# Side-chain choices for a nanobody against a Thermococcus MazF family protein

The surface that this nanobody covers combines an exposed loop, bearing phenylalanine, methionine and arginine, with neighboring strands that carry both hydrophobic and basic side chains. It belongs to a MazF family transcriptional regulator from Thermococcus. All structures and binding outcomes described here are computed predictions, and none comes from an experiment.

Target sequence: MSRRCEAPRGLRQWEVVLLEFPFSDSPKKKLRPVLVLSNSDFNRISNSVVVCQITSNLSSGFKEYNVFIEPGDVCLYGDAFMRPSLVKPYMVFSVSKREVRFKVGVLSEEKADEVKEKLKKLFD

Starting nanobody sequence: QLQLVESGGGLVQAGGSLRLSCTASGSTDSMGWFRQGPGKEREFVAYIDRSGDKTYYADSVKGRFTISRDNAKNTLYLQMNSLKSEDTAVYYCAAYQPGPPLPDVWGKGTRVTVSS

Here is the predicted structure of the unmutated complex.
Amino acid sequence: MSRRCEAPRGLRQWEVVLLEFPFSDSPKKKLRPVLVLSNSDFNRISNSVVVCQITSNLSSGFKEYNVFIEPGDVCLYGDAFMRPSLVKPYMVFSVSKREVRFKVGVLSEEKADEVKEKLKKLFD
Amino acid sequence: QLQLVESGGGLVQAGGSLRLSCTASGSTDSMGWFRQGPGKEREFVAYIDRSGDKTYYADSVKGRFTISRDNAKNTLYLQMNSLKSEDTAVYYCAAYQPGPPLPDVWGKGTRVTVSS
């Protein structure tokens, strides 16, 4: 089901990471999962990375443009288990690397290809 | 602070059955069971969403283990059937909070030993 792998140094394309939102008024910090879309060469030289939203709300967004990921679709860096989620490639934004609080794992090649196809569809 | 307490572990002969329970001190989102065998890393066992409608299992336990929950009692269950020596481990209950895709609250674990 879930796979284990070792975290590389720096941010790699297709990594799942947790961000802390900049304007949270909550006394409890809320972490948001995102998928790193920008390639690793860009990530190495830039202070920012391009990401898209991940949500555990499986009814969210637009079914035809979402990518469903199961626990086995992410190679985990730790001993945790990532629950079923949706990648929303159309929810693209840039964030400072300083906002990355935790690396979760890396998306499988098969699912990364699916995300690429949804991005191509979005921009056709 | 949410707390999780596992119970129901023990010694059981191979082929036998055992039911684990995990009581949460308050309401929870999704939950799961994990285990750590001797000399091994902790591994995923089973997952259940908030409503109890969606479940996922590790391949090694699929068909033998059943995860369930009783939200009125804030209790998570793991029914373990057809136990094998490979199932010997400390079993951990874990809870997710709304939003994050990883569990952030863990129980102390309950030991299961399967003898041949």
């Amino acid at each position: 089901m879930s796979r284990r792998c070792e975290a590389p140094r720096g941010l790699r394309q297709w990594e799942v990471v947790l961000l802390e939102f900049p304007f949270s008024d909550s006394p409890k910090k809320k972490l948001r999962p995102v998928l790193v879309l920008s390639n690793s060469d860009f990530n190495r030289i830039s202070n920012s990375v391009v990401v898209c939203q991940i949500t555990s709300n499986l009814s969210s967004g637009f079914k035809e443009y979402n990518v469903f990921i199961e626990p086995g679709d992410v190679c985990l860096y730790g001993d945790a288990f990532m629950r079923p989620s949706l990648v929303k490639p159309y929810m693209v934004f840039s964030v400072s690397k300083r906002e990355v609080r935790f690396k979760v794992g890396v998306l499988s090649e098969e699912k990364a290809d699916e995300v690429k196809e949804k991005l191509k569809k979005l921009f056709d | 602070q949410l707390q999780l307490v596992e119970s129901g572990g023990g010694l059981v002969q191979a082929g036998g059955s055992l039911r684990l329970s995990c009581t949460a001190s308050g309401s929870t989102d999704s939950m799961g069971w994990f285990r750590q065998g001797p000399g091994k890393e902790r591994e995923f066992v089973a997952y259940i969403d908030r409503s109890g409608d969606k479940t996922y299992y590790a391949d090694s336990v699929k068909g033998r283990f059943t995860i369930s929950r009783d939200n009125a009692k804030n209790t998570l269950y793991l029914q373990m059937n057809s136990l094998k020596s490979e199932d010997t481990a400390v079993y951990y209950c874990a809870a997710y909070q709304p939003g994050p895709p990883l569990p952030d609250v863990w129980g102390k674990g309950t030991r299961v030993t399967v003898s041949s």

Residues are numbered sequentially along each chain, not by an antibody convention. In the starting model, binder F34, F44 and Y47 gather around target F81, while the binder's first and third variable loops, CDR1 and CDR3, converge on target R83. Binder E41 and R42 form salt bridges with target R4 and D79, respectively. Each round modifies the best design so far and is compared with it.

Round 1. The substitution P101I replaces a CDR3 proline that rests against target L18, P33 and M82 and shares a main-chain hydrogen bond with target R83. The calculation strongly favors the change, and it is carried forward. Isoleucine keeps the same partners and the same hydrogen bond, so the contacts alone do not explain the gain. Its branched side chain may fill this hydrophobic patch more completely than the proline ring does.

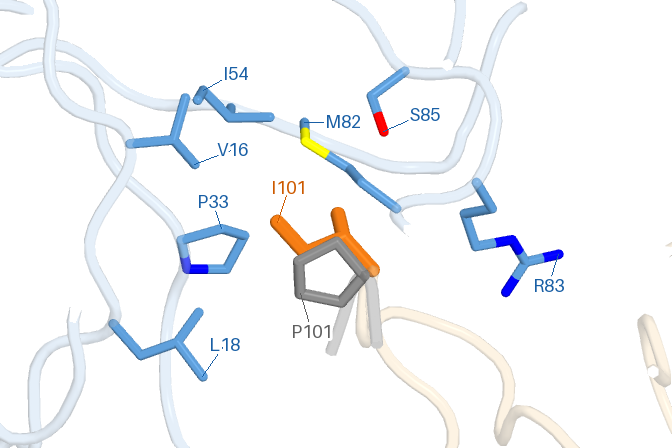
P101I is shown with the old side chain in gray, the new one in orange, and target residues, including L18, P33, M82 and R83, in blue. In every panel, a dashed line is a polar contact in that particular model; the text follows the consensus of the predictions, so the two can differ.

Round 2. Y96D, P100H and L102E are made together in CDR3. Y96 hydrogen-bonds to the backbone of target F81 and leans on R83, the P100 backbone bonds to that arginine, and L102 touches target A80, M82, F102 and V104. The combination is computed to be highly unfavorable. The nanobody can no longer be placed reliably on the target. Putting carboxylates where aromatic and aliphatic groups lay is a plausible cause, although no single substitution can be blamed.

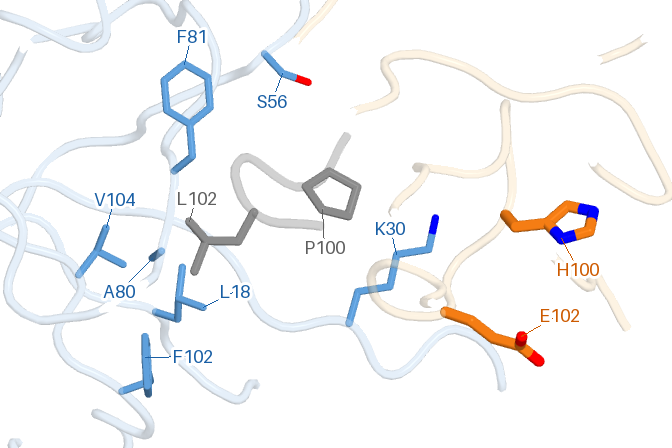
L102E and P100H, with the variant laid onto the earlier design's pose, appear near target S56, A80, F102 and V104.

Round 3. D29E lengthens a CDR1 residue that forms a salt bridge with target R83, while Y96T and P100W alter CDR3 contacts with target F81 and R83. This set is strongly disfavored by the calculation, and no dependable binding geometry emerges. Threonine lacks the reach of tyrosine, tryptophan may be too bulky, and glutamate may misplace the charge, but these effects cannot be separated.

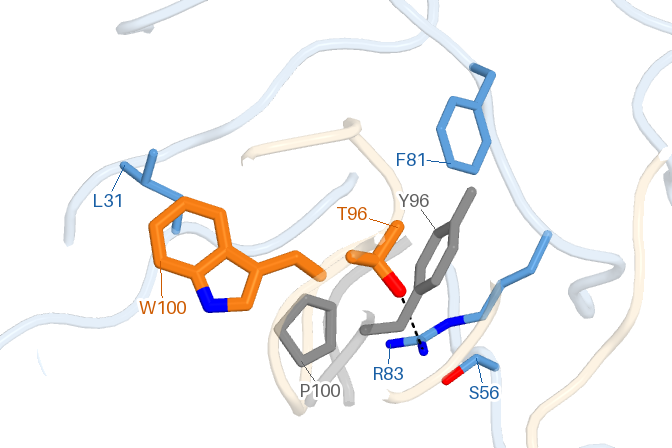
P100W and Y96T are drawn with target L31, S56, F81 and R83.

Round 4. L102W enlarges the binder leucine that lies against target A80, M82, F102 and V104. The calculation disfavors it by a wide margin. Tryptophan keeps target F102 and reaches L18 but gives up A80, M82 and V104, and a new hydrogen bond from binder Y47 to target R83 does not compensate. The rigid indole probably cannot settle where leucine fits, which suggests that hydrophobicity alone is insufficient here.

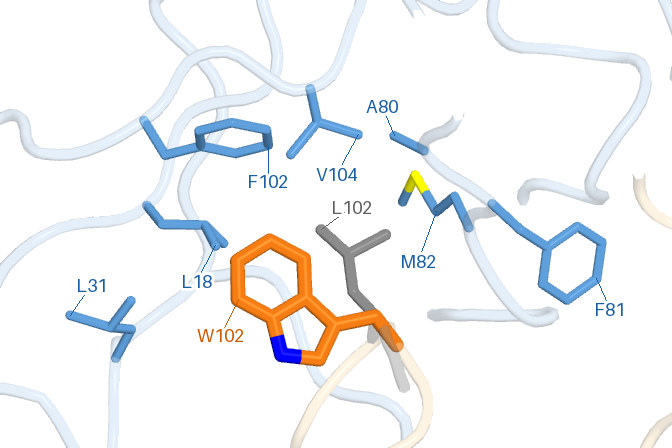
L102W is shown among target L18, A80, M82, F102 and V104.

Round 5. D29A removes the binder carboxylate that pairs with target R83. This single substitution is computed to be very unfavorable, and it leaves the nanobody's position uncertain. The likely inference is that the salt bridge helps anchor CDR1, a job that a methyl group cannot do.

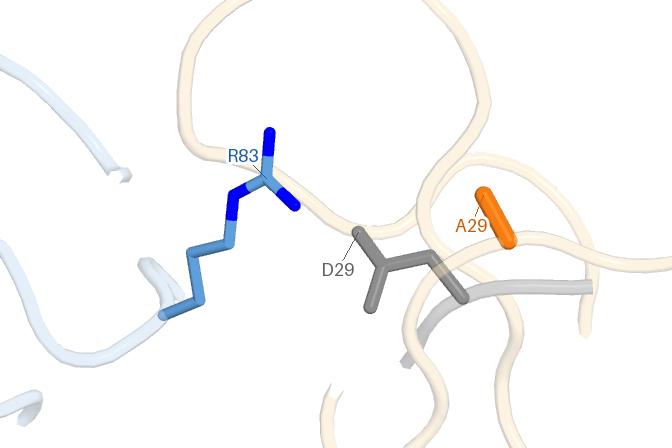
D29A appears beside target R83.

Round 6. S30V, Y96N and I101L are combined. Binder S30 hydrogen-bonds to target R83, Y96 contacts target F81 and R83, and I101 sits against target L18, P33 and M82. The calculation heavily disfavors the variant and offers no trustworthy arrangement of the complex. Valine has no hydroxyl, asparagine has no ring, and leucine branches differently from isoleucine, so any of the three could contribute.

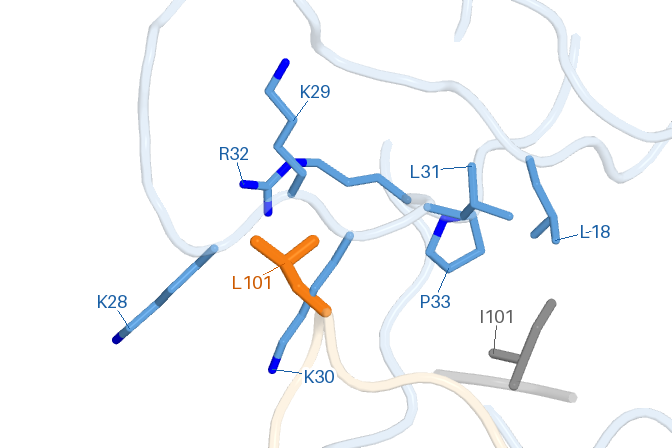
I101L, with the variant superimposed on the earlier design's pose, is shown with target L18 and K28 through P33.

Round 7. S30D, Q97S and G99E alter both loops. Beforehand, binder S30 and the backbone of Q97 hydrogen-bond to target R83, and the G99 backbone bonds to target S56. The set is favored by the calculation, and all three substitutions join I101 in the best design so far. Both backbone bonds persist, D30 lies against target R83 in a salt bridge, and E99 rests on target K30 while pairing with K30 and R32. Matching acids to this basic surface probably helps, although this round cannot apportion the credit.

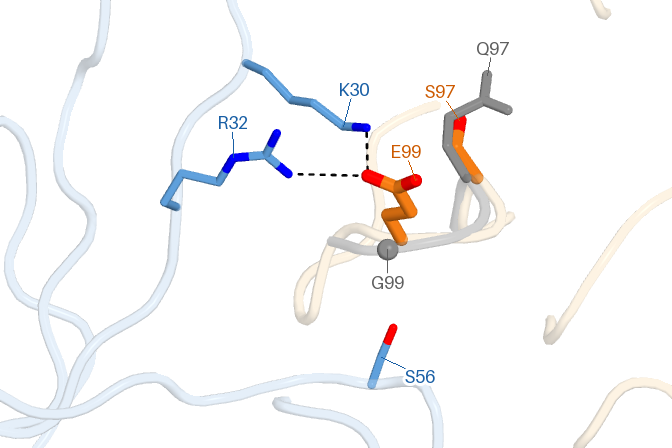
G99E and Q97S are drawn alongside target K30, R32 and S56.

Round 8. D104A changes an aspartate near the end of CDR3 that has no persistent contact with the target. The result is computed to be far less favorable, with no well-defined bound position. Interface contacts do not explain this outcome. The aspartate may support the shape of CDR3, or its charge may complement the basic target from a distance.

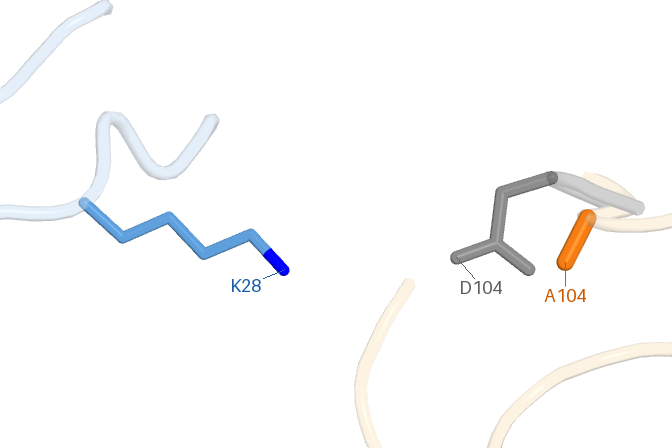
D104A is shown with target K28.

Round 9. D30A trims the binder aspartate that lies against target R83 and pairs with its charge. The calculation is essentially indifferent, so D30 stays. Alanine only grazes R83, and binder E99 also loses its salt bridge with target K30. The charge at position 30 therefore seems dispensable, unlike that at position 29, which hints that the gain in round 7 comes mainly from the CDR3 substitutions.

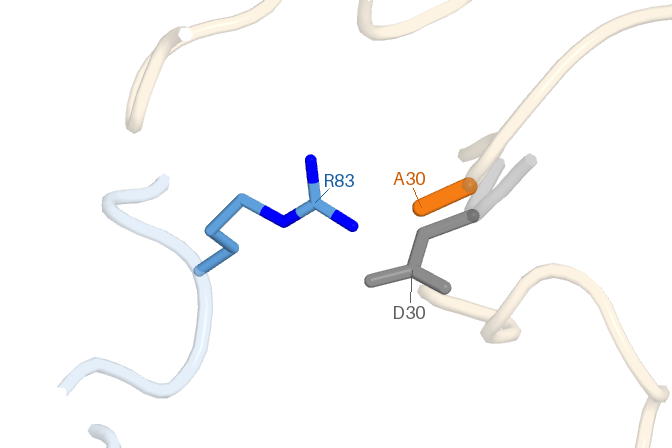
D30A is drawn next to target R83.

Round 10. P98S replaces a CDR3 proline whose backbone hydrogen-bonds to target S56. The substitution is disfavored by the calculation. Serine makes no lasting contact with the target, and binder I101 loses touch with target L18. Because proline restricts the backbone, it may hold the loop in a shape that serves its neighbors as well.

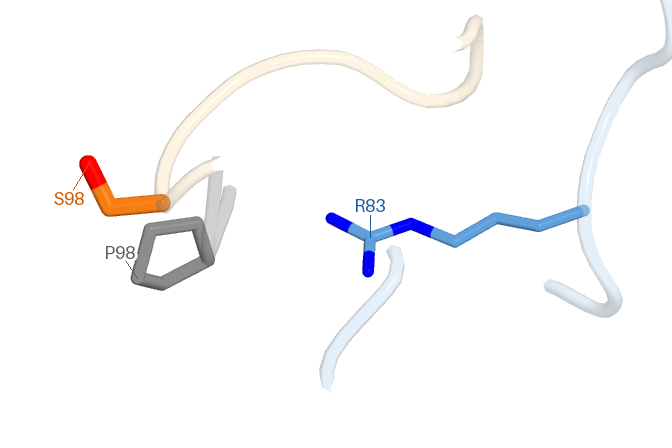
P98S appears with target R83.

Round 11. I101L is now made alone, at the binder position that meets target L18, P33 and M82 and bonds to the R83 backbone. It is computed to be strongly unfavorable, and the model no longer settles on a reliable complex. Leucine and isoleucine are isomers, so shape is the likely issue. Isoleucine and proline both carry bulk close to the backbone, whereas leucine branches farther out and may fit poorly. This substitution could by itself account for round 6, though that does not clear its companions there.

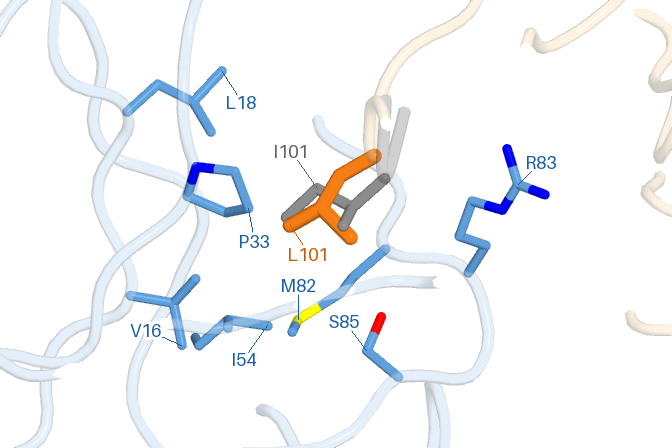
I101L is shown among target V16, L18, P33, I54 and M82.

Round 12. E99D shortens the binder glutamate that forms salt bridges with target K30 and R32 and a backbone hydrogen bond with S56. The calculation disfavors the change sharply. Aspartate makes only glancing contact with target K30, S56 and R83. With one methylene fewer, it probably cannot reach the basic pair, leaving a poorly partnered charge at the interface, a cost that the original glycine does not carry.

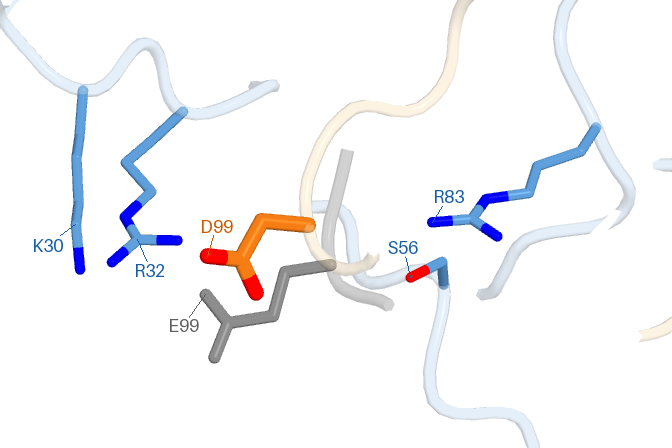
E99D is drawn with target K30, R32, S56 and R83.

Round 13. D30Q puts a longer, neutral amide in place of the binder aspartate paired with target R83. This variant is computed to be much less favorable, and its placement on the target is unresolved. Loss of charge is an unlikely explanation, since alanine is tolerated. Serine, aspartate and alanine are all short, so the position may simply lack room for glutamine.

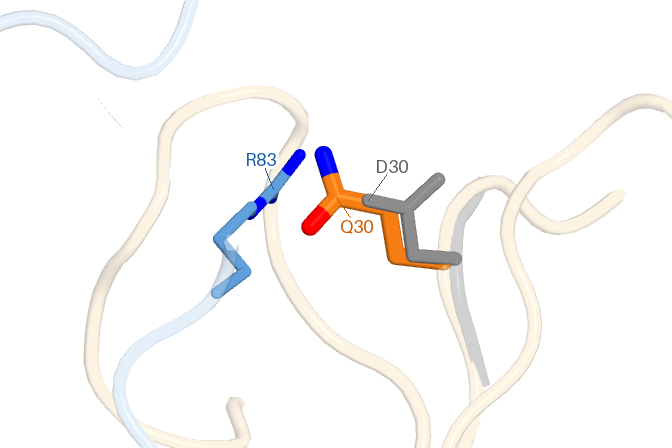
D30Q, with the variant overlaid on the earlier design's pose, appears beside target R83.

Round 14. Y47F removes the hydroxyl from a binder framework tyrosine that contacts target F81, R83 and P84. The change is computed to be about neutral, and Y47 is retained. Phenylalanine touches the same residues, suggesting that the aromatic ring supplies the useful interaction and the hydroxyl adds little.

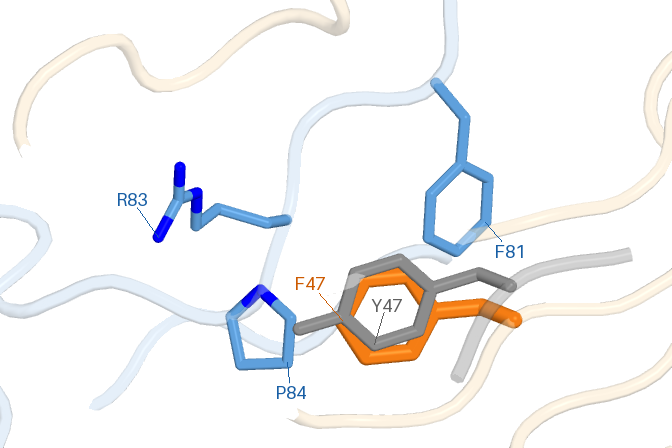
Y47F is shown against target F81, R83 and P84.

Round 15. P100S exchanges the CDR3 proline whose backbone hydrogen-bonds to target R83. The calculation favors the substitution, and it enters the best design so far. Serine preserves that bond, while binder E99 loses its backbone bond to target S56, so the contacts offer no clear reason for the gain. A small, less constrained residue may let the loop relax. The same exchange has the opposite effect at position 98, so each proline has to be judged in its own setting.

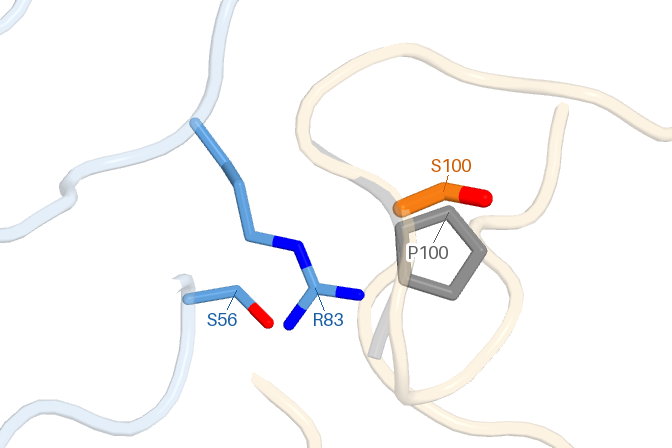
P100S is drawn near target S56 and R83.

Round 16. Y96W replaces the binder tyrosine that hydrogen-bonds to the backbone of target F81 and leans on R83. It is neither clearly favored nor disfavored, and Y96 remains. Tryptophan gives up the hydrogen bond but lies against both F81 and R83. Its broader ring may make up for the lost polar contact.

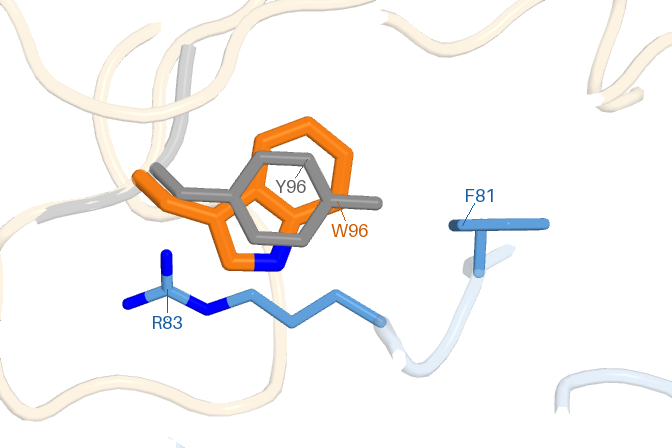
Y96W appears with target F81 and R83.

The best design overall is the one from round 15, carrying S30D, Q97S, G99E, P100S and I101 from the P101I substitution. The calculation strongly favors it over the starting nanobody and predicts its interface with confidence.

Final nanobody sequence: QLQLVESGGGLVQAGGSLRLSCTASGSTDDMGWFRQGPGKEREFVAYIDRSGDKTYYADSVKGRFTISRDNAKNTLYLQMNSLKSEDTAVYYCAAYSPESILPDVWGKGTRVTVSS

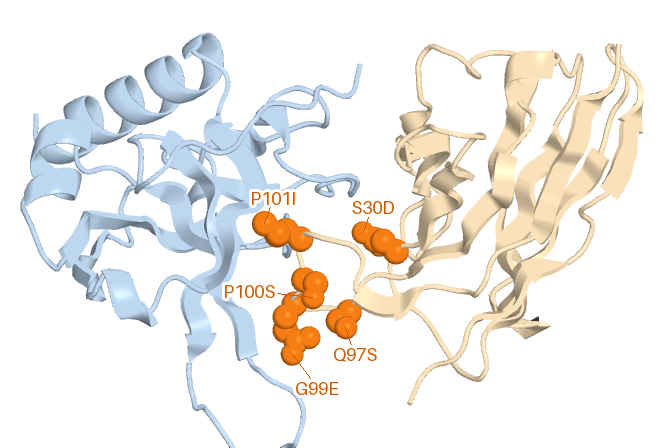
The whole final complex is shown with the target in pale blue, the binder in pale orange, and the side chains that differ from the start as orange spheres.

The predictions favor a binder that surrounds target F81 and R83. Binder F34, F44, Y47 and Y56 provide an aromatic surface for F81, and phenylalanine serves about as well as tyrosine at position 47. Position 96 accepts tyrosine or tryptophan, while smaller polar residues there appear only in disfavored combinations. Target R83 is met by binder D29, whose acid appears important, and by backbone hydrogen bonds from positions 97, 100 and 101. Position 30 calls for a short side chain, which need not be charged.

On the neighboring strands, the predictions favor close matching of shape and length: isoleucine at binder position 101 against target L18 and P33, leucine at 102 between target V104 and the loop residue M82, and glutamate at 99 to reach the basic patch around target K30. Within CDR3, they prefer proline at 98, serine at 100 and aspartate at 104, even though the last makes no steady contact. The substitutions to avoid for predicted binding are alanine at 29 or 104, glutamine at 30, serine at 98, tryptophan at 102, and the seemingly conservative aspartate at 99 and leucine at 101.